Target, an HTH deoR-type domain-containing protein: MGVLKIESDSLKHLTSLIEKLVSQKDERRIGRAEFAHLLNIEPETLDRKIRDGLITRPFKDGRKSYWFSSYVQTIVKDTTNSANIATE

Starting binder, a nanobody (VHH): QVQLVESGGSLVQPGGSLRLSCAASSRAAFFYTMGWFRQAPGKEREFVAAINGSGDRTNYADSAKGRFTLSRDNTKNTVYLQMNSLKPDDTAVYYCAASAMFRSGWRVETADYWGQGTQVTVSS

Predicted structure:
């Protein structure tokens, strides 16, 4: 346990603070093209998923559509899990 | 990350009414379909009602149709379940849930986030 010995309580506290800071990170705005890219689908397929209610309609900033990055990440995770147990 | 906090569970007489609330911790909750499940002692958690992010689509379990109304206020990141004509069979812990991918006939395994639950007891 060379130089990496760390007191258990101090490590847990630092980990908790880091997790709070990461979870408090501002939502990044994800546009249509980036969202489709993250799902590995065409933007037109994303549009269809929105129309079908599978993906929520975005917020608007002027004419640009966006989603919050935390939602996008959850969709990516759910799509991966659905590929393993898809029933639709 | 979305945290869900339920409130409004209480003891009521048969035929009474209650309104449950579920407050979400983040504006990201706007994107999620949100809804309610319930679990009576010794029973599996069962679907009650769900409402999509825009609020224009709702689903109700047969046991809730005509008695319960689900609504959402996205300015407060909150969904409400108005429960009328309560029966002893409605006694359960009511759980708020959120899902990024809505599917017909909500299932427990499709929920991405859960609240801690609020107890509703309907007793004569």
């Amino acid at each position: 346990m060379g130089v990496l010995k760390i007191e258990s309580d101090s490590l847990k506290h630092l980990t908790s603070l880091i997790e709070k800071l990461v979870s408090q990170k501002d939502e990044r705005r994800i546009g249509r093209a980036e969202f489709a890219h993250l799902l590995n689908i065409e933007p037109e397929t994303l549009d269809r998923k929105i129309r079908d209610g599978l993906i929520t309609r975005p917020f608007k900033d002027g004419r640009k559509s966006y989603w919050f990055s935390s939602y996008v990440q959850t969709i990516v995770k759910d799509t991966t899990n659905s590929a393993n147990i898809a029933t639709e | 990350q979305v945290q869900l906090v339920e409130s409004g569970g209480s003891l009521v007489q048969p035929g009474g009414s209650l309104r449950l609330s579920c407050a979400a911790s983040s504006r990201a909750a706007f994107f999620y379909t949100m809804g309610w499940f319930r679990q009576a002692p010794g029973k599996e958690r069962e679907f009650v009602a769900a409402i999509n992010g825009s609020g224009d689509r709702t689903n109700y379990a047969d046991s809730a149709k005509g008695r319960f109304t689900l609504s959402r206020d996205n300015t407060k990141n909150t969904v409400y379940l108005q429960m009328n004509s309560l029966k002893p069979d409605d006694t359960a812990v009511y759980y708020c849930a959120a899902s990024a991918m809505f599917r017909s006939g909500w299932r427990v395994e499709t929920a991405d986030y859960w609240g801690q639950g609020t107890q509703v007891t309907v007793s004569s």

The site combined a target loop around Thr56 and Arg57, an aromatic patch formed by Phe59, Trp67 and Phe68, and a helix bearing Tyr71, Thr74, Ile75 and Asp78. The nanobody's CDR1 lay across the aromatic patch, with CDR2 beside the loop and CDR3 against the helix. Numbering is sequential along each chain and follows no antibody scheme. All structures and outcomes came from computational prediction, and none was measured in a laboratory.

## Mutant 1: R27T/F30W

Both mutations lay in CDR1, where Arg27 grazed target Phe59 and Phe68, and Phe30 rested against target Phe59. Computed binding went down, and the starting design remained the parent. The mutant could not be placed reliably, so there were no contacts to show which mutation was responsible.

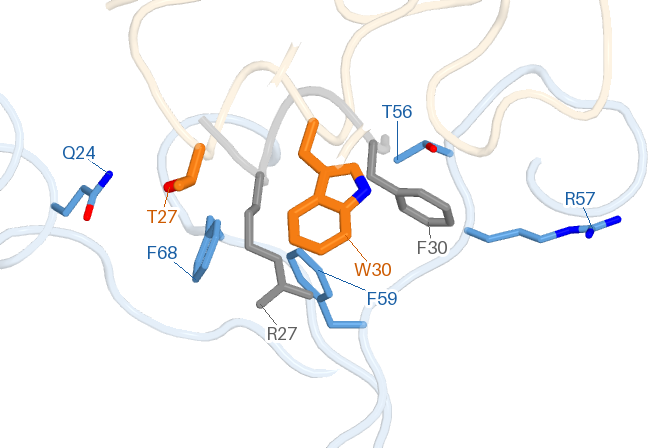
R27T/F30W near target Phe59 and Phe68, with old side chains in gray, new ones in orange and target residues in blue. Each close-up shows one of several predicted models, with close polar atoms joined by dashes; the discussion ignores those that don't recur across predictions.

## Mutant 2: G53T/D112S

Gly53 in CDR2 lightly touched target Thr56, while Asp112 in CDR3 lay against target Thr74, close to the like charge of target Asp78. G53T/D112S was predicted to weaken binding, and no dependable pose emerged. Any relief of charge repulsion may have been outweighed by losing the aspartate's packing or by putting a branched residue in place of a flexible glycine.

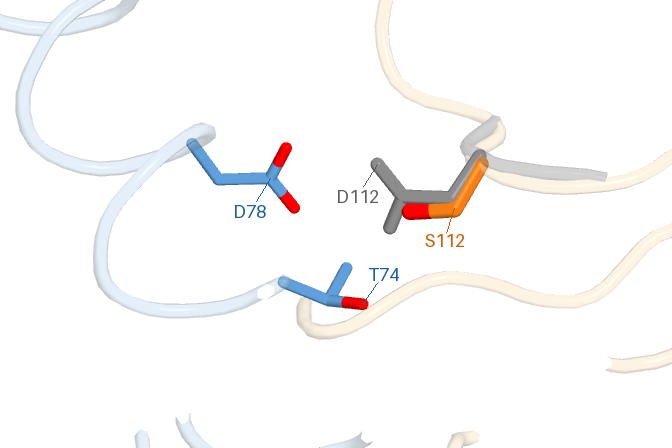
D112S overlaid on the parent's pose, beside target Thr74 and Asp78.

## Mutant 3: F31Y/R57K

Phe31 in CDR1 sat among target Thr56, Phe59, Trp67, Phe68 and Tyr71, with a backbone hydrogen bond to Thr56. The binder's Arg57, in CDR2, hydrogen-bonded to the backbone of target Asp52. With F31Y/R57K, the modelled interface deteriorated and the pose became uncertain. Burying a hydroxyl in a largely nonpolar pocket may have been costly, although the shorter lysine could also have contributed.

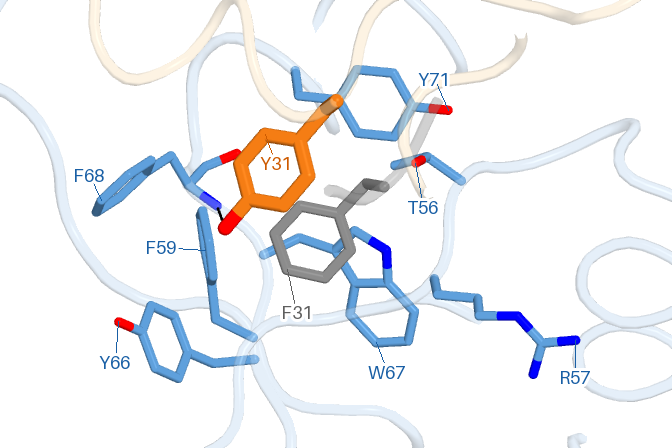
F31Y among target Thr56, Phe59, Trp67, Phe68 and Tyr71.

## Mutant 4: Y32W/S54Y

This mutant enlarged Tyr32 in CDR1, which leaned on target Tyr71 and hydrogen-bonded to target Thr74, and Ser54 in CDR2, which brushed target Arg57. Computed binding went down sharply. No reliable complex was obtained, but crowding by one or both of the bulkier side chains was a plausible cause.

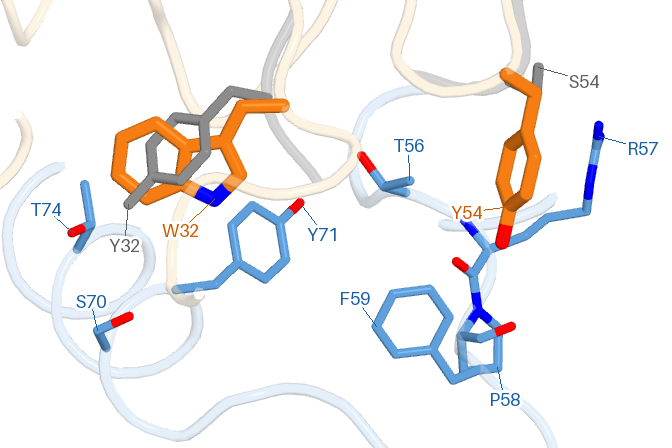
Y32W/S54Y superimposed on the parent's pose, with target Arg57, Tyr71 and Thr74.

## Mutant 5: F31H/S54D

Histidine replaced binder Phe31 in the aromatic pocket, and aspartate replaced binder Ser54 at the edge of target Arg57. The pair was predicted to impair binding. With the pose unresolved, there was no evidence that the aspartate formed a salt bridge. Histidine's smaller, more polar ring probably suited the pocket less well than a phenyl ring.

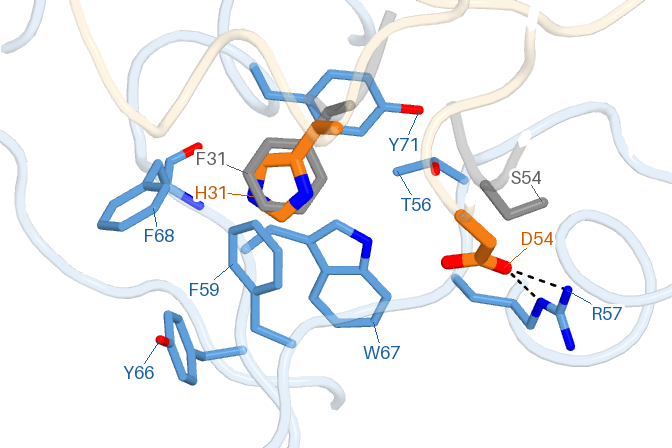
F31H/S54D with target Arg57, Phe59, Trp67 and Tyr71.

## Mutant 6: Y32I/R103S

Y32I removed the binder ring that met target Tyr71 and Thr74, and R103S shortened a CDR3 residue that hydrogen-bonded to target Ser82. The modelled interface deteriorated severely, leaving no well-defined pose. A branched aliphatic side chain may have been a poor substitute for a flat ring against the helix, though its effect could not be separated from the loss of the arginine.

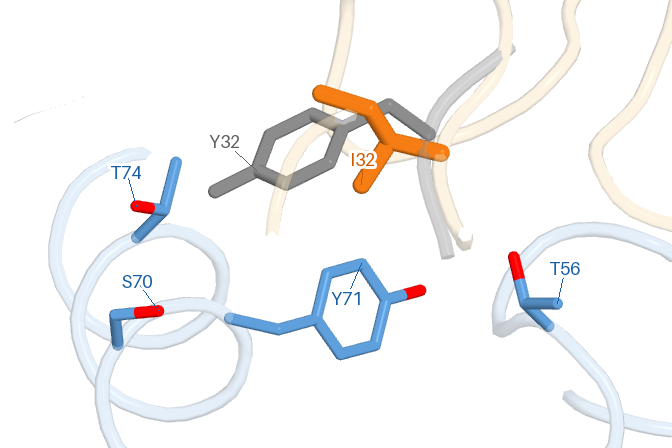
Y32I overlaid on the parent's pose, near target Tyr71 and Thr74.

## Mutant 7: A100S/R107A

In CDR3, Ala100 nestled against target Tyr71, Thr74 and Ile75 and made a backbone hydrogen bond to Tyr71, whereas Arg107 had no consistent partner on the target. A100S/R107A lowered computed binding, and the binder's position was uncertain. A hydroxyl may have been unwelcome in the alanine's mostly nonpolar niche, or the arginine may have supported the loop indirectly.

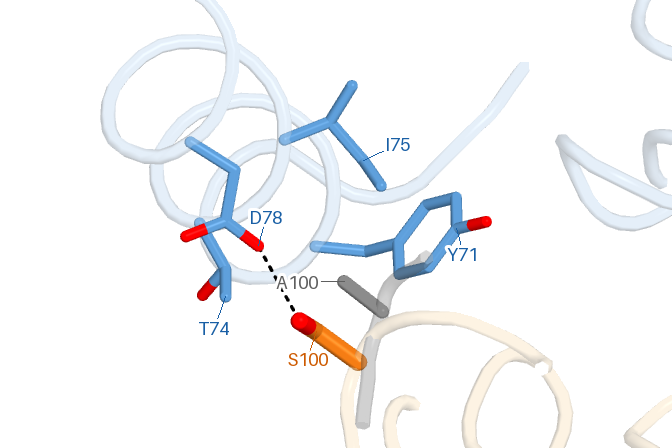
A100S against target Tyr71, Thr74, Ile75 and Asp78.

## Mutant 8: S54N/F102Q

Amide side chains replaced two peripheral binder residues: Ser54, which skimmed target Arg57, and Phe102 in CDR3, which skimmed target Gly53 and Leu54. Computed binding went up, and this mutant became the parent. Asn54 now packed against target Arg57, while Gln102 remained in only marginal contact and the binder's Arg57 lost its hydrogen bond to target Asp52. The gain may have come from asparagine's longer reach, from replacing a hydrophobic ring that did little at the interface, or from both.

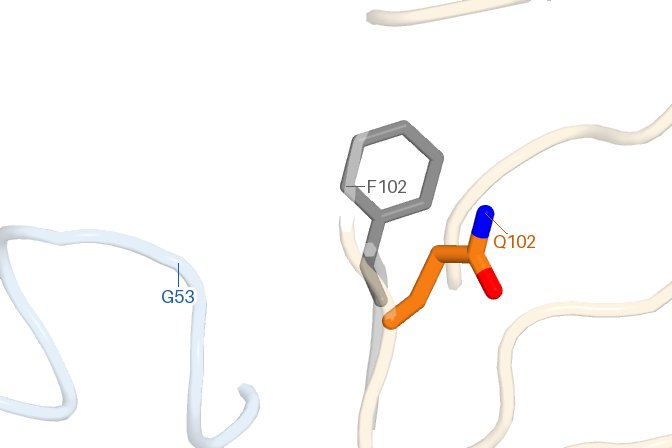
F102Q beside target Gly53.

## Mutant 9: F31W/A100L

Two closely packed binder residues were enlarged: Phe31, whose pocket in the new parent also included target Pro58, and Ala100, against target Tyr71, Thr74 and Ile75. The combination was predicted to weaken binding greatly and gave no trustworthy pose. One or both sites probably could not take the extra volume without a cost.

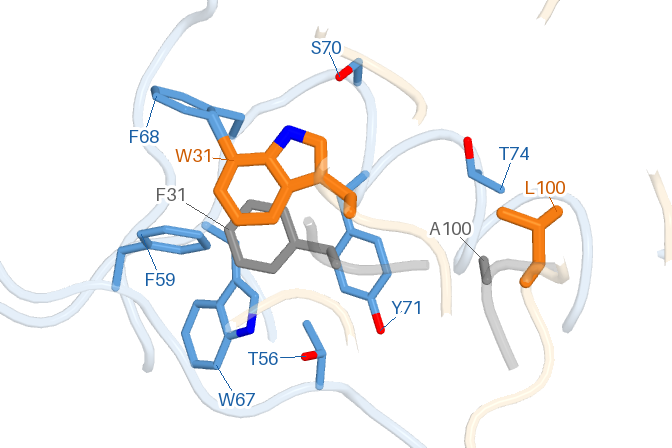
F31W/A100L with target Phe59, Trp67, Tyr71 and Thr74.

## Mutant 10: F31Q/M101L

Glutamine replaced binder Phe31 in the pocket, and leucine replaced Met101 in CDR3, which touched target Ile75 and Ile85. The modelled interface deteriorated. Gln31 kept the backbone hydrogen bond to target Thr56 and added a bond to the backbone of target Phe68, but no longer packed against that residue or target Pro58. Leu101 made no lasting contact. Elsewhere, binder Asp56 formed a salt bridge with target Arg57, and binder Gln102 met target Thr56. These additions apparently did not repay the lost hydrophobic packing.

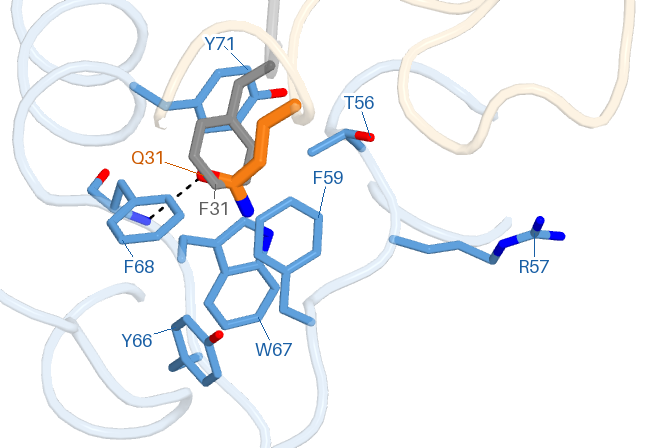
F31Q among target Thr56, Phe59, Trp67, Phe68 and Tyr71.

## Mutant 11: R27P/F30P

Prolines replaced two CDR1 residues, Arg27 against target Phe68 and Phe30 against target Phe59. This was predicted to strengthen binding, and the mutant became the new parent. Pro27 contacted target Gln24 and Phe68, and Pro30 kept the contact with target Phe59, although binder Asn54 no longer packed against target Arg57. Because proline restricts the backbone, one or both mutations may have held CDR1 in a suitable shape while still offering a nonpolar surface.

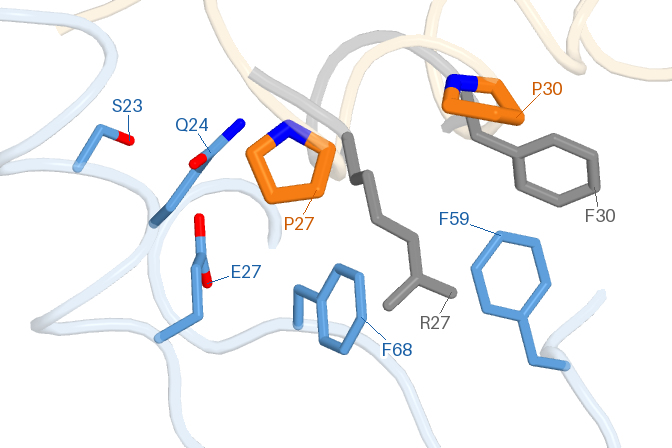
R27P/F30P near target Gln24, Phe59 and Phe68, with the previous parent overlaid on the new pose.

## Mutant 12: F31W/Y113M

Tryptophan again replaced binder Phe31 in the pocket, this time alongside a mutation of Tyr113 in CDR3, which hydrogen-bonded to target Thr74. Computed binding fell steeply, and no clear binding mode remained. Methionine lacks tyrosine's hydroxyl, and the larger indole may have matched the pocket less well, so either could have contributed.

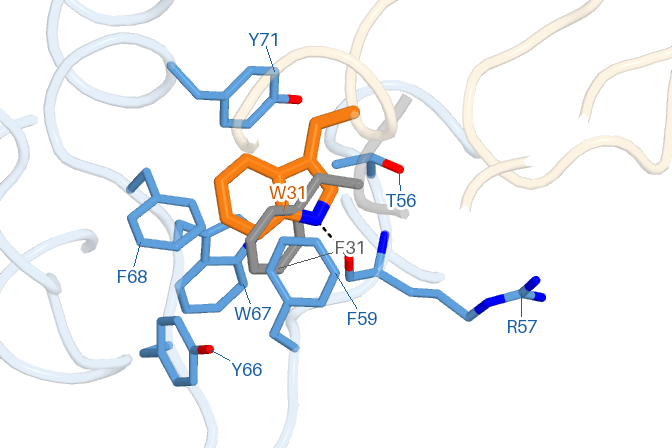
F31W with target Thr56, Phe59, Tyr66, Trp67 and Tyr71.

## Mutant 13: P27T/Y32T

Threonine replaced both binder Pro27, which touched target Gln24 and Phe68, and binder Tyr32, which engaged target Tyr71 and Thr74. The modelled interface deteriorated markedly, and the binder could not be positioned with confidence. Threonine retained a hydroxyl at position 32 but was probably too short to replace the ring's packing.

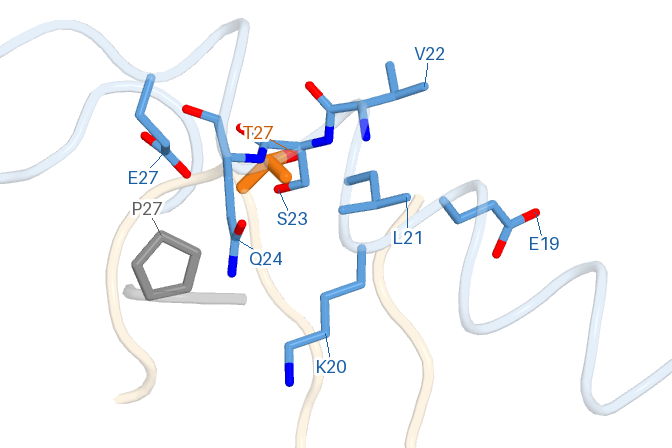
P27T superimposed on the parent's pose, near target Ser23, Gln24 and Glu27.

## Mutant 14: P27R/Y32F

P27R restored arginine where binder Pro27 met target Gln24 and Phe68. Y32F kept the ring that lay against target Tyr71 but removed the hydroxyl from a residue hydrogen-bonded to target Thr74. The modelled interface improved, and both mutations were carried forward.

Phe32 packed against target Tyr71 and Thr74, suggesting that the ring mattered more than the hydrogen bond. Arg27 touched target Phe68, despite the nearby positive charge of target Arg29. Binder Ser26 gained a hydrogen bond to target Glu27, while binder Gln3 and Ala28 lost their respective contacts with target Glu19 and Phe68. Neither mutation could be credited alone.

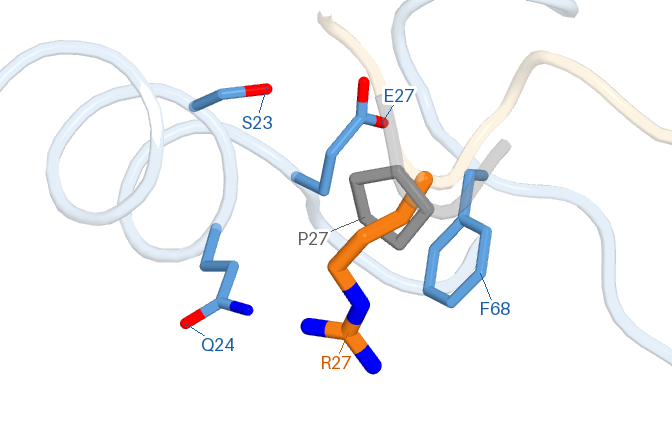
P27R with target Ser23, Gln24, Glu27 and Phe68.

## Mutant 15: F31W/N54F

Larger aromatic residues replaced binder Phe31 in the pocket and binder Asn54, which in this parent again lay against target Arg57. They were predicted to impair binding severely. Trp31 kept most pocket contacts, exchanged target Pro58 for Tyr66 and hydrogen-bonded to the backbone of target Arg57. Phe54 spread over target Thr56, Arg57 and Phe59. These contacts did not explain the loss, although the earlier Trp31 mutants had fared similarly.

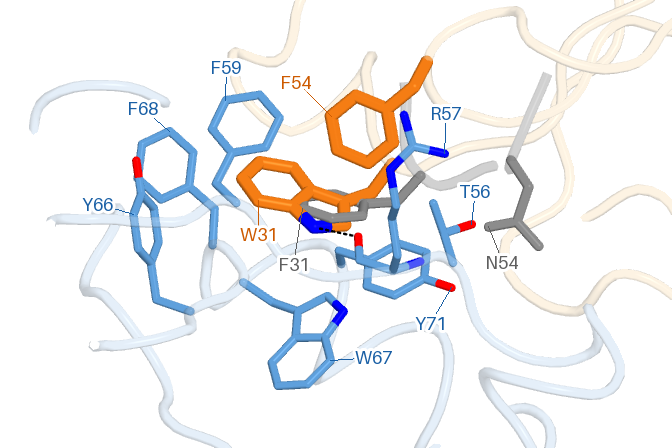
F31W/N54F among target Thr56, Arg57, Phe59 and Tyr66.

## Mutant 16: R27F/P30E

In CDR1, phenylalanine replaced Arg27 next to target Phe68, and glutamate replaced Pro30 on target Phe59. Computed binding dropped far below that of the parent, with no reliable pose. Glutamate may have been costly because it put a charge beside an aromatic surface and released proline's backbone restraint, but a contribution from binder Phe27 could not be excluded.

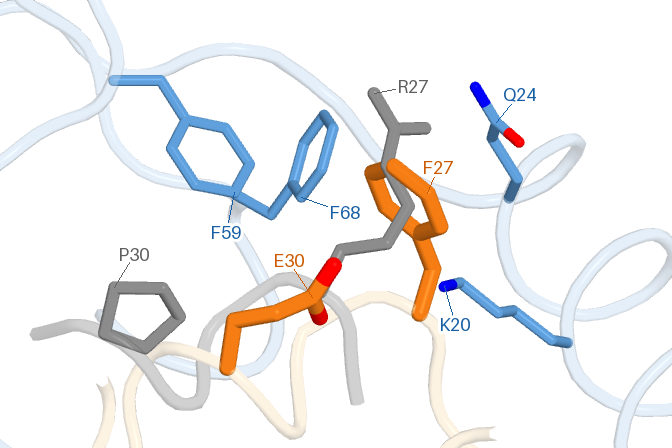
R27F/P30E near target Gln24, Phe59 and Phe68.

## Mutant 17: S26Y/R103H

Ser26 in CDR1 hydrogen-bonded to target Glu27, whereas Arg103 in CDR3 had no persistent target contact in this parent. S26Y/R103H was predicted to weaken binding substantially. Tyr26 made no stable contact, and His103 only brushed target Gly53 and Leu54. Binder Ala28 regained its contact with target Phe68, and binder Gln102 gained packing against target Ile55 and Thr56. The lost hydrogen bond may have mattered, but the contacts did not fully account for so large a decline.

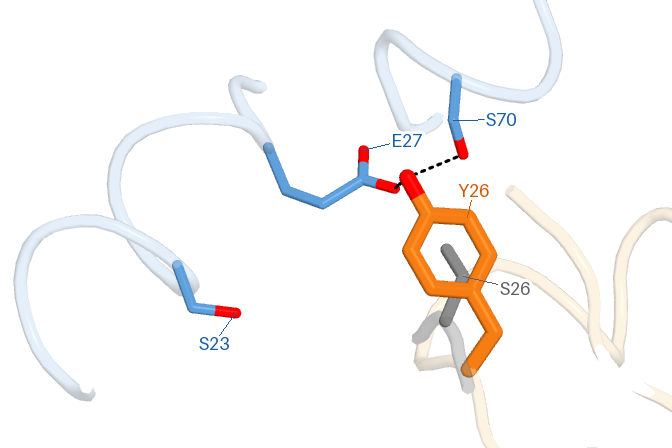
S26Y near target Ser23, Glu27 and Ser70.

## Mutant 18: F32Q/A100E

Both mutations faced the target helix, where binder Phe32 and Ala100 shared target Tyr71 and Thr74, and the alanine also touched target Ile75. The modelled interface deteriorated greatly, and the pose was unresolved. Likely causes were the loss of the ring and the introduction of a long acidic side chain into a small niche near target Asp78.

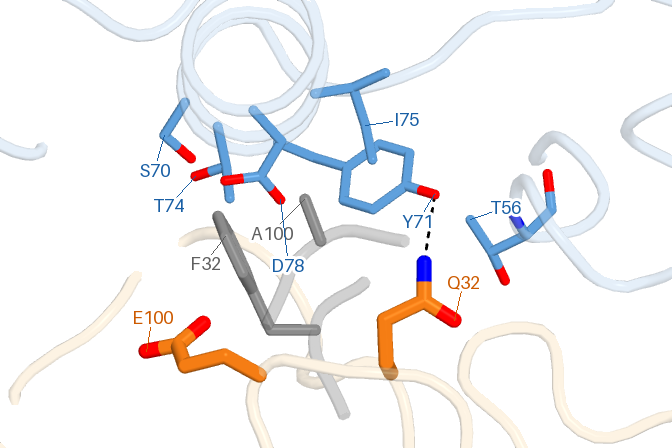
F32Q/A100E against target Tyr71, Thr74, Ile75 and Asp78.

## Mutant 19: F32V/D112Q

Valine replaced binder Phe32 on target Tyr71 and Thr74, and glutamine replaced binder Asp112, which touched target Thr74 close to target Asp78. Computed binding went down by a wide margin, and no dependable complex was obtained. Valine probably could not cover the helix as the ring had. As in mutant 2, any benefit from removing the like charge was insufficient to offset the other changes.

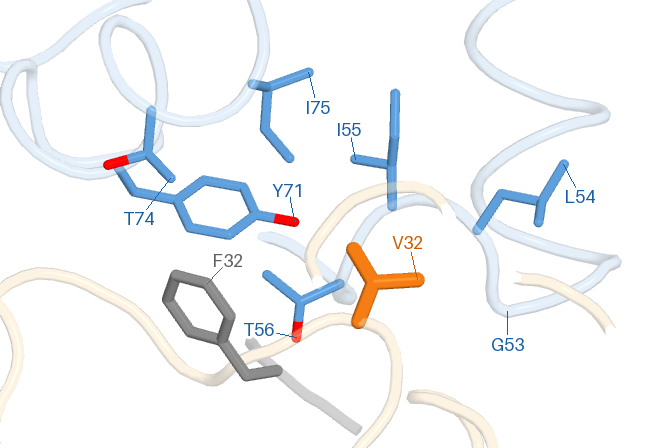
F32V with target Thr56, Tyr71, Thr74 and Ile75.

## The best design and what the target favors

Mutant 14 ranked highest, with computed binding far above that of the starting design. It carried F30P/Y32F/S54N/F102Q, position 27 having returned to arginine.

Final sequence: QVQLVESGGSLVQPGGSLRLSCAASSRAAPFFTMGWFRQAPGKEREFVAAINGNGDRTNYADSAKGRFTLSRDNTKNTVYLQMNSLKPDDTAVYYCAASAMQRSGWRVETADYWGQGTQVTVSS

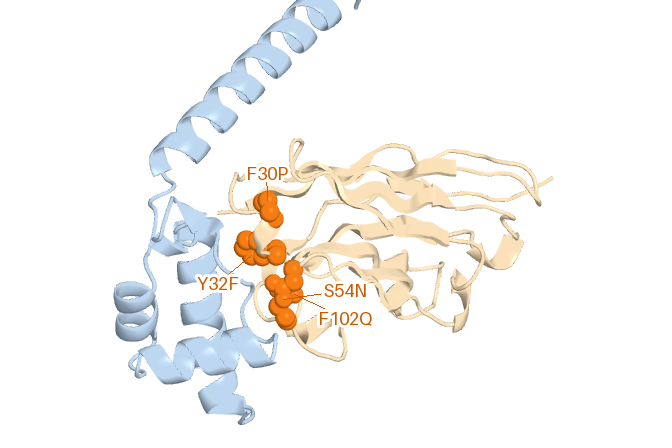
The final complex, with the target in pale blue, the binder in pale orange and side chains that differ from the start as orange spheres.

The predictions favored an interface built on three binder residues: Phe31 in the target's aromatic pocket, Phe32 against target Tyr71 and Thr74, and a small, nonpolar Ala100 on the same helix. Around them, they favored nonpolar contacts from binder Pro30 to target Phe59 and from binder Met101 to target Ile75. Polar residues suited the rim. In the final model, binder Asn54 lay against target Arg57, binder Gln102 hydrogen-bonded to target Thr56 and, backbone to backbone, to target Leu54, and binder Ser26 and Tyr113 hydrogen-bonded to target Glu27 and Thr74, respectively.

Because the mutations came in pairs, preferences at single positions remained inferences. The predictions disfavored larger or more polar residues at binder positions 31 and 100, every tested alternative to phenylalanine or tyrosine at 32, and aromatic or acidic residues at 54. They gave no support for neutralizing binder Asp112. Overall, they favored closely fitting nonpolar side chains at the center of the site over added bulk or extra hydrogen bonds there.